A tyrosine on a loop of the regulatory protein RecX marks the site we are studying, alongside a short stretch of exposed backbone and a helix carrying both positive and negative charges. RecX is our target, and facing it is a three-helix minibinder of 74 residues.

Target sequence: MRRSTSRSTPAWPPRSPASTRGSRRPRSSPGAPAHVTPEQEQTAARVLDPAARFQHAIDLAYRYLGYRDRTVVELRRHLESKRVEPRTIDEVVAELQVQGYVDDARFAVRFAEDRRTLDAWGADRIERKLLQAGVSPEHIAAALAAQDGEEELDAAVALLRRRYRDAPETDRERERALGMLVRKGYALELAYDAVRAFERDRLVD

Starting binder: NEFEIKRKRFPIFMLLRDIGRLLGYPGEDRQKEINELAYKIIDGIKPEDYDKVIEKLKELKEELEKERKRRKKR

In silico complex, binder last:
């Protein structure tokens, strides 16, 4: 789990609190096609011709992709950590893109959908995480544009309903609700709109 | 050959994972379960059938993607 170590008081908008639930992270080596050990594969790749090096590198990549979707940057970093030669990494990434197994645009869309529906993240937090994963700004913008702005407002209101039984009655309670939404990644104006909508909903009741 | 046959297991695995997602098994929350099920399914497929299974799974995935798009337009 990645952590920000700075404790400087960030300006509004919010900082991420330390714990989101990440206890279900998969381990690093699912059962992929080839069954030789990683050490044997790396040694063979160093002494083999370019075609054999490519095959060993793409087998490493297949195993890495087996755990979850990855971005191009994540895949490159993984192959670098396995000491794959840079030209071979370029060839493997290009081939996996042709096969459709690495696709940053698809990754961004799926990530945004999952974080919205499972964790109730707002667009700002989704964007920050996609940038950290190495997704281009163009793919991030497209993934966020595919999400309806009304859906983001509705998600923020639903989060308030889930977290609070009653609408805030004091400025302190309102500030707490706003802070929670901003930490989840909702832009401040949207967070205000969500709190106002939440307040109106409870009054009509 | 055996080498090429074993390599066809990965496309089947990836198709099964994508189909699982389209059926309502979101990414990381169900990933371990989907992976385990996918391996069991692949182990039950005769290697000579891998190409046909890949073709059928691609067709199913396309159908599910079209159905999902129709629902989102509502």
């Amino acid at each position: 789990m990645r952590r920000s170590t700075s404790r400087s008081t960030p300006a509004w908008p919010p900082r991420s609190p330390a714990s989101t639930r990440g206890s279900r992270r998969p381990r690093s080596s699912p059962g992929a096609p080839a069954h030789v050990t990683p050490e044997q594969e790396q040694t063979a790749a160093r002494v083999l011709d370019p075609a054999a090096r490519f095959q060993h590198a793409i087998d490493l990549a297949y195993r890495y992709l087996g755990y979850r979707d990855r971005t191009v940057v994540e895949l490159r970093r993984h192959l670098e950590s396995k000491r794959v030669e840079p030209r071979t990494i370029d060839e493997v990434v290009a081939e996996l893109q042709v096969q459709g197994y690495v696709d940053d645009a698809r990754f961004a869309v799926r990530f945004a959908e999952d974080r919205r529906t499972l964790d109730a993240w707002g667009a700002d937090r989704i964007e920050r995480k996609l940038l950290q994963a190495g997704v281009s700004p163009e793919h991030i913008a497209a993934a966020l544009a595919a999400q309806d702005g009304e859906e983001e407002l509705d998600a923020a209101v639903a989060l308030l309903r889930r977290r609070y039984r009653d609408a805030p009655e004091t400025d302190r309670e309102r500030e707490r609700a706003l802070g929670m939404l901003v930490r989840k990644g909702y832009a401040l104006e949207l967070a205000y709109d969500a709190v106002r909508a939440f307040e109106r909903d409870r009054l009509v009741d | 050959n055996e080498f090429e046959i074993k390599r066809k297991r990965f496309p089947i695995f990836m198709l099964l994972r994508d189909i699982g997602r389209l059926l309502g098994y979101p990414g990381e929350d169900r990933q371990k379960e989907i992976n385990e099920l996918a391996y069991k399914i692949i182990d039950g497929i005769k290697p000579e059938d891998y190409d046909k299974v890949i073709e059928k799974l691609k067709e199913l995935k396309e159908e599910l993607e079209k159905e999902r798009k129709r629902r989102k337009k509502r």

Every structure and binding change here comes from a computational model judging predicted interfaces, with nothing measured. The loop tyrosine is Tyr101, and the binder's first helix lies across it. Mutations are always in the binder, and each variant is compared with its parent, the best design so far.

Take Phe3Arg/Arg17Phe, both in the first helix. Phe3 rests against the target's Gln55. Arg17 hydrogen-bonds to the target backbone at Leu65 and Gly66, lies against Arg68 and forms a salt bridge with Asp69. Is this variant predicted to lose affinity?

Prediction: Yes, a great deal. The model finds no reliable placement for the binder. Phenylalanine offers neither arginine's charge nor its hydrogen bonds, which is a likely cause, although the paired mutations cannot be separated here.

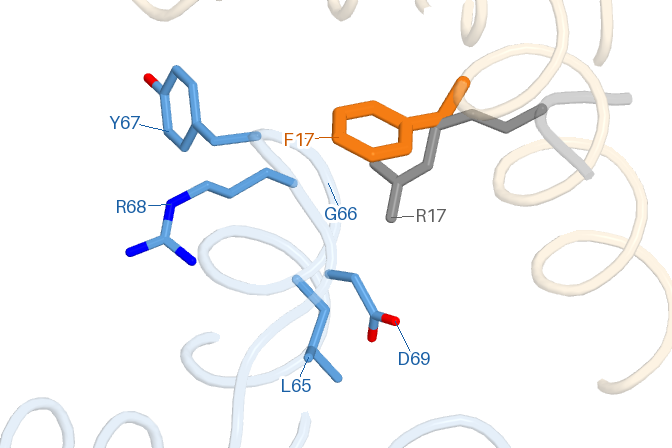
Arg17Phe, with the old side chain in gray, the new one in orange and target residues Leu65 through Asp69 in blue. In every panel, a dashed line is a polar contact in that particular model; only those that persist from model to model count as bonds in the text.

In the first helix, Asp18 pairs with the target's Arg110, while Asp29 in the second only grazes the target's Leu118. How does Asp18Gln/Asp29Glu affect the computed favourability of binding?

Prediction: It goes down sharply, and no convincing complex emerges. Neutralising the partner of Arg110 seems more costly than lengthening a peripheral acid, but neither mutation is tested alone.

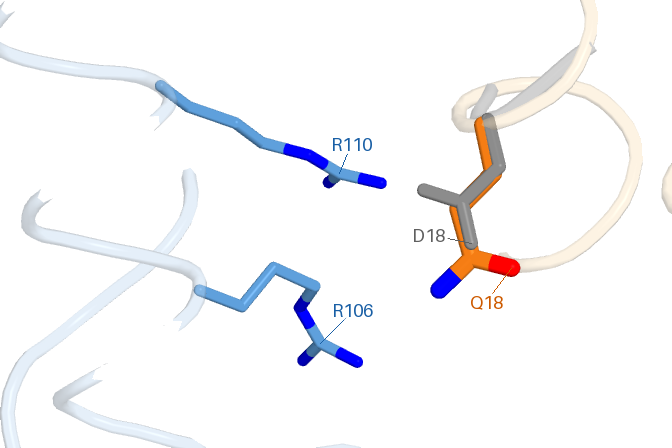
Asp18Gln near target Arg106 and Arg110, with the variant superposed on the parent's pose.

Pro11, in the first helix, sits against the target's Tyr101, and the binder's Arg68, in the third, makes a salt bridge to the target's Glu113. Should we expect Pro11Lys/Arg68Tyr to bind worse?

Prediction: No, better, and this variant becomes the parent. Lys11 and Tyr68 only brush the old partners. The binder shifts, its Lys6 gaining a salt bridge to the target's Asp59, while its Pro26 eases off Leu118 and its Lys72 parts from Glu113. Removing a proline may let the helix settle more comfortably, though either mutation could be responsible.

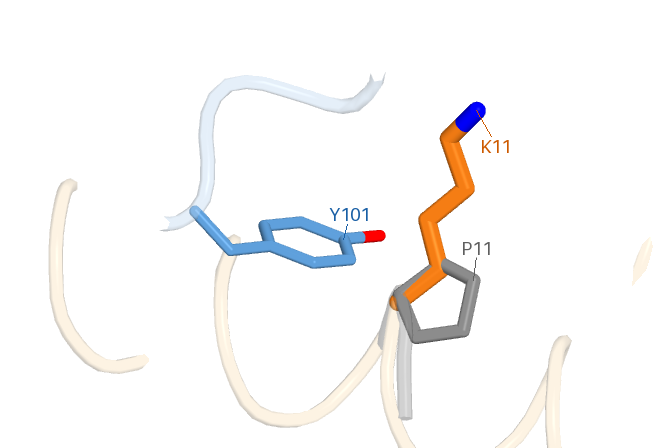
Pro11Lys beside target Tyr101, with the earlier binder superposed on the new pose.

Now consider Phe3Met, which replaces the ring lying against the target's Gln55 with a flexible, nonpolar chain. Is it modelled as worse at binding than the parent?

Prediction: No, they are comparable. The pose adjusts and methionine also rests on Gln55, suggesting that this contact needs no aromatic ring. The parent keeps Phe3.

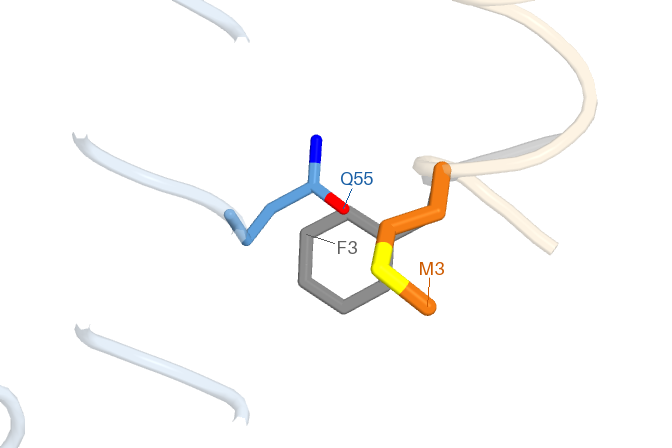
Phe3Met next to target Gln55.

Gly44 lies in the binder's second helix and has no lasting contact with RecX. Does the Gly44Glu variant lose predicted affinity?

Prediction: No, it gains affinity, and Glu44 is carried forward. The pose changes, but the glutamate finds no steady partner either, so contacts do not explain the gain. One possibility is that replacing flexible glycine steadies the helix.

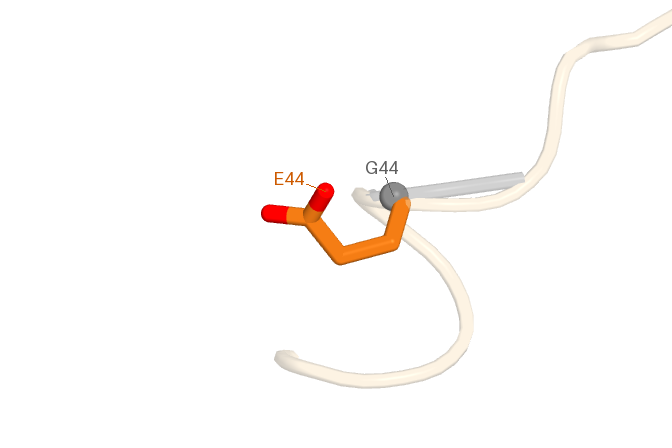
Gly44Glu, with the earlier binder overlaid on the new pose and no target residue near enough to draw.

Arg21, in the first helix, forms salt bridges with the target's Glu113 and Asp114. It also lies along the target's Arg110 and hydrogen-bonds to its backbone, bringing like charges close. What does Arg21His do to the modelled favourability of binding?

Prediction: It is essentially unaffected. His21 retains only the packing against Arg110, while a shift brings the binder's Lys11 onto Tyr101. That contact and relief from charge repulsion may offset the lost polar interactions. Arg21 stays.

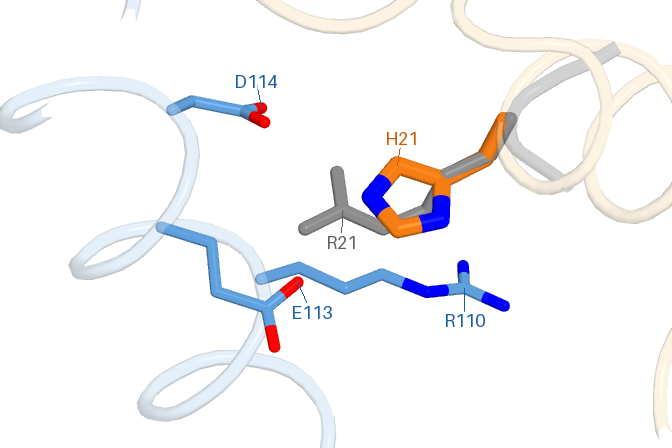
Arg21His among target Arg110, Glu113 and Asp114, with the parent overlaid on the new pose.

Phe10, also in the first helix, nestles among the target's Tyr62, Leu65 and Tyr101. Is Phe10Ile expected to bind worse?

Prediction: Yes, far worse, with no dependable bound arrangement. Isoleucine is still hydrophobic, so that property alone appears insufficient. Its short, branched shape probably cannot cover the surface reached by a flat ring.

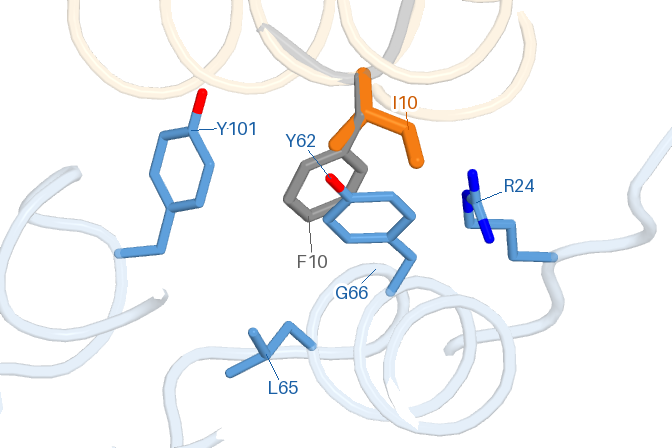
Phe10Ile near target Tyr62, Leu65 and Tyr101, with the variant placed on the parent's pose.

Pro26, in the loop after the first helix, now just skims the target's Leu118. Is Pro26Lys a poorer binder than the parent in the model?

Prediction: No, it is better, and it becomes the new parent. Lys26 forms a salt bridge with the target's Glu113 and leans on Asp114, and in the adjusted pose the binder's Lys11 settles against Tyr101. A long, positive side chain plausibly suits this acidic patch.

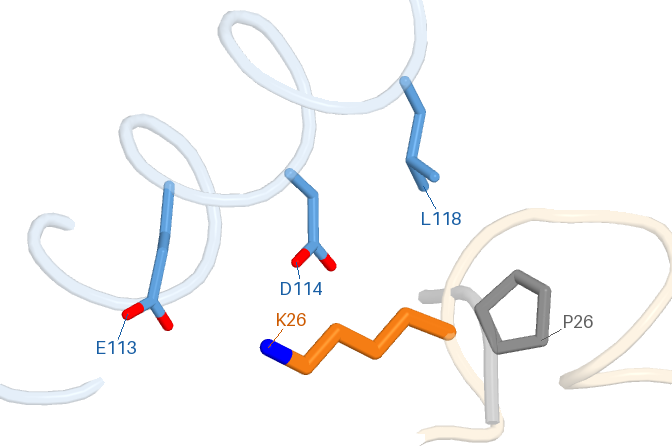
Pro26Lys with target Glu113, Asp114 and Leu118, the earlier binder superposed on the new pose.

Arg9 belongs to the first helix but has no consistent partner on RecX. Does reversing its charge with Arg9Glu cost predicted affinity?

Prediction: No, affinity is roughly preserved. The binder moves, and Glu9 makes only glancing contact with the target's Trp12 and Arg15. This position seems too peripheral for its charge to matter much, and the parent is unchanged.

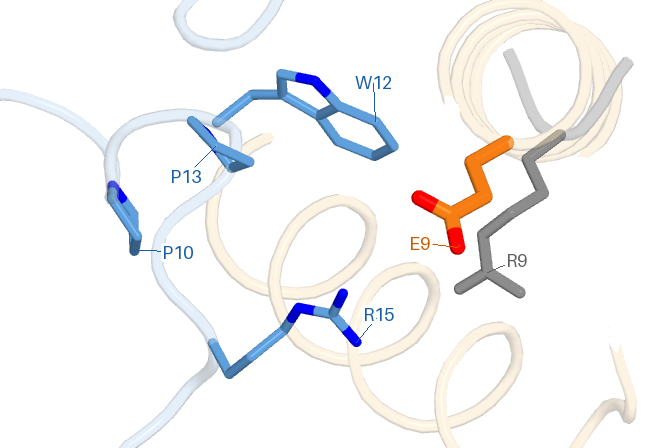
Arg9Glu near target Pro10, Trp12, Pro13 and Arg15.

Phe10Tyr/Arg74Leu adds a hydroxyl to the ring held by the target's Tyr62, Leu65 and Tyr101, and replaces the binder's terminal residue, which has no stable contact. How does the computed favourability of binding respond?

Prediction: It falls steeply. In a shifted pose, Tyr10 keeps Tyr62 and Tyr101 but exchanges Leu65 for the target's Trp12. The binder's Arg7 gains a salt bridge to Glu95 and its Tyr39 meets Trp12, without rescuing the variant. The hydroxyl may fit poorly beside the leucine, although Arg74Leu clouds the comparison.

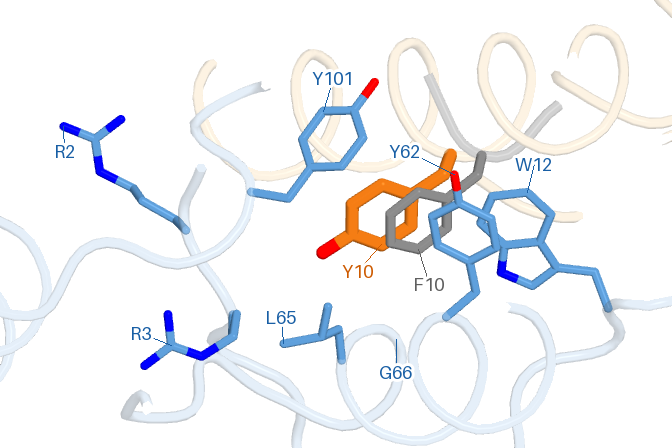
Phe10Tyr amid target residues including Trp12, Tyr62, Leu65 and Tyr101.

Suppose the same tyrosine is paired with a histidine in place of the ring that touches the target's Gln55. Do we expect Phe3His/Phe10Tyr to bind worse?

Prediction: Yes, much worse. His3 stays against Gln55 and adds a hydrogen bond to it, but the pose moves and Tyr10 again trades Leu65 for Trp12. The repeated pattern points toward Phe10Tyr, though neither variant isolates it.

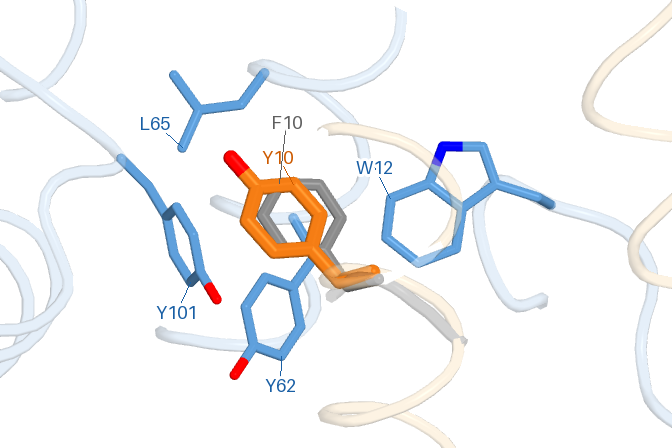
Phe10Tyr with target Trp12, Tyr62, Leu65 and Tyr101.

Phe10Met/Arg21Gln puts a flexible chain where the ring meets the target's Tyr62, Leu65 and Tyr101, and removes the charge that pairs with Glu113 and Asp114. Is its modelled binding worse than the parent's?

Prediction: Yes, by a wide margin, and the binder cannot be placed with confidence. Since position 21 tolerates histidine in an earlier parent, suspicion falls on the loss of Phe10, but glutamine could contribute.

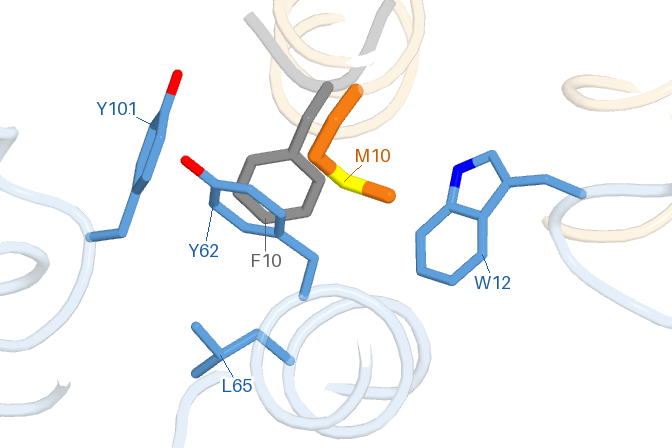
Phe10Met beside target Trp12, Tyr62, Leu65 and Tyr101.

The binder's Lys11 and Met14, a helical turn apart, both press against the target's Tyr101. Is Lys11Glu/Met14Ile predicted to lose affinity?

Prediction: Yes, affinity is lost. Both replacements still contact Tyr101, yet the binder shifts, breaking the salt bridges from its Arg17 to Asp69 and from its Lys26 to Glu113. The reversed charge, the branched isoleucine or both may seat the helix differently, with consequences farther along the interface.

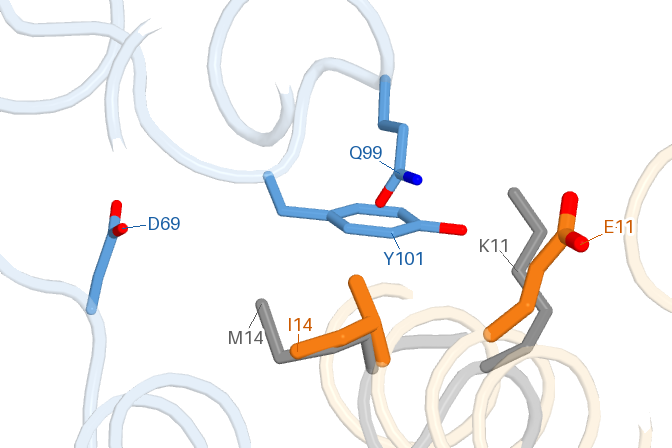
Lys11Glu/Met14Ile with target Asp69, Gln99 and Tyr101.

Return to Phe3, resting on the target's Gln55, and make it small and polar. How does Phe3Ser change the predicted favourability of binding?

Prediction: It stays about the same. The pose alters and serine hardly reaches Gln55, which suggests that packing here contributes little. The parent is retained.

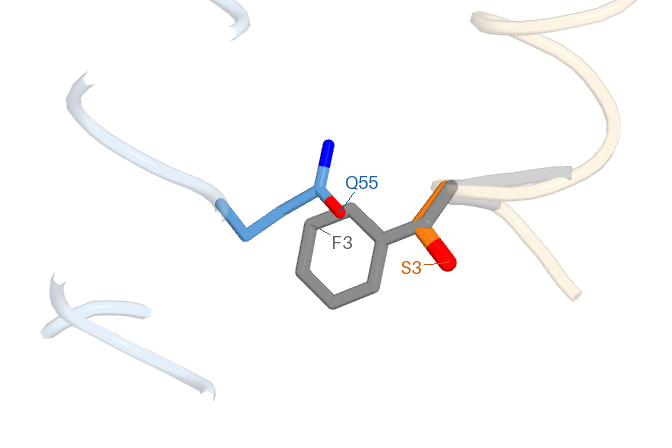
Phe3Ser alongside target Gln55.

Glu48, in the binder's third helix, makes no persistent contact with RecX. Is Glu48Phe expected to bind worse?

Prediction: No, about equally, and it is not adopted. Phe48 likewise finds no regular partner. The shifted binder loses the salt bridge between its Lys26 and the target's Glu113, so that pairing alone may not explain the benefit of Pro26Lys.

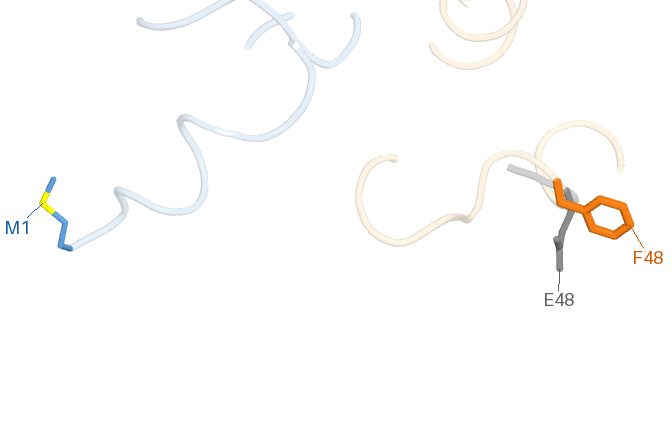
Glu48Phe with target Met1.

The best design overall is Pro11Lys/Pro26Lys/Gly44Glu/Arg68Tyr. It is predicted to bind far better than the starting design, through a confidently modelled interface.

Final binder: NEFEIKRKRFKIFMLLRDIGRLLGYKGEDRQKEINELAYKIIDEIKPEDYDKVIEKLKELKEELEKEYKRRKKR

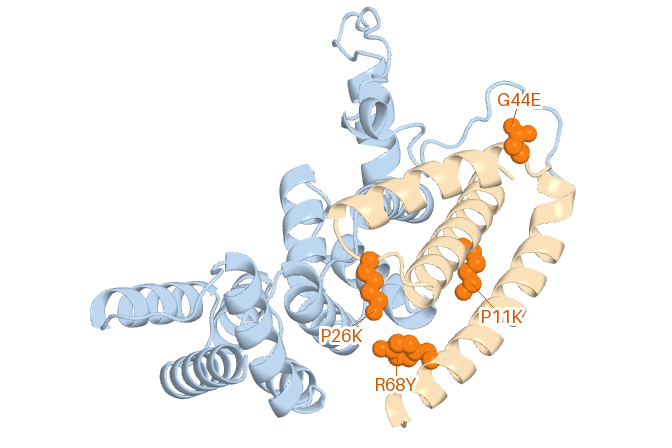
The whole final complex, with RecX in pale blue, the binder in pale orange and the side chains that differ from the start as orange spheres.

So what does RecX want from a binder? Most clearly, the predictions favour phenylalanine at binder position 10, set among the target's Tyr62, Leu65 and Tyr101, with the long, unbranched Lys11 and Met14 also against Tyr101. Around that centre they favour complementary charges: Arg17 reaching the target's Asp69 and nearby backbone, and Asp18 facing Arg110, although the evidence for both comes from paired mutations. Lys26 suits the target's acidic Glu113 and Asp114. In the final model, the binder's Lys6 also pairs with Asp59, its Tyr68 hydrogen-bonds to Glu113, and its Asn35 bonds to the backbone of Gly66 and Tyr67.

The predictions favour glutamate over glycine at position 44, away from the interface, and are indifferent to the single mutations tried at positions 3, 9, 21 and 48. They argue against replacing Phe10, even with something as similar as tyrosine, against removing the charges at 17 and 18, and against combining glutamate at 11 with isoleucine at 14.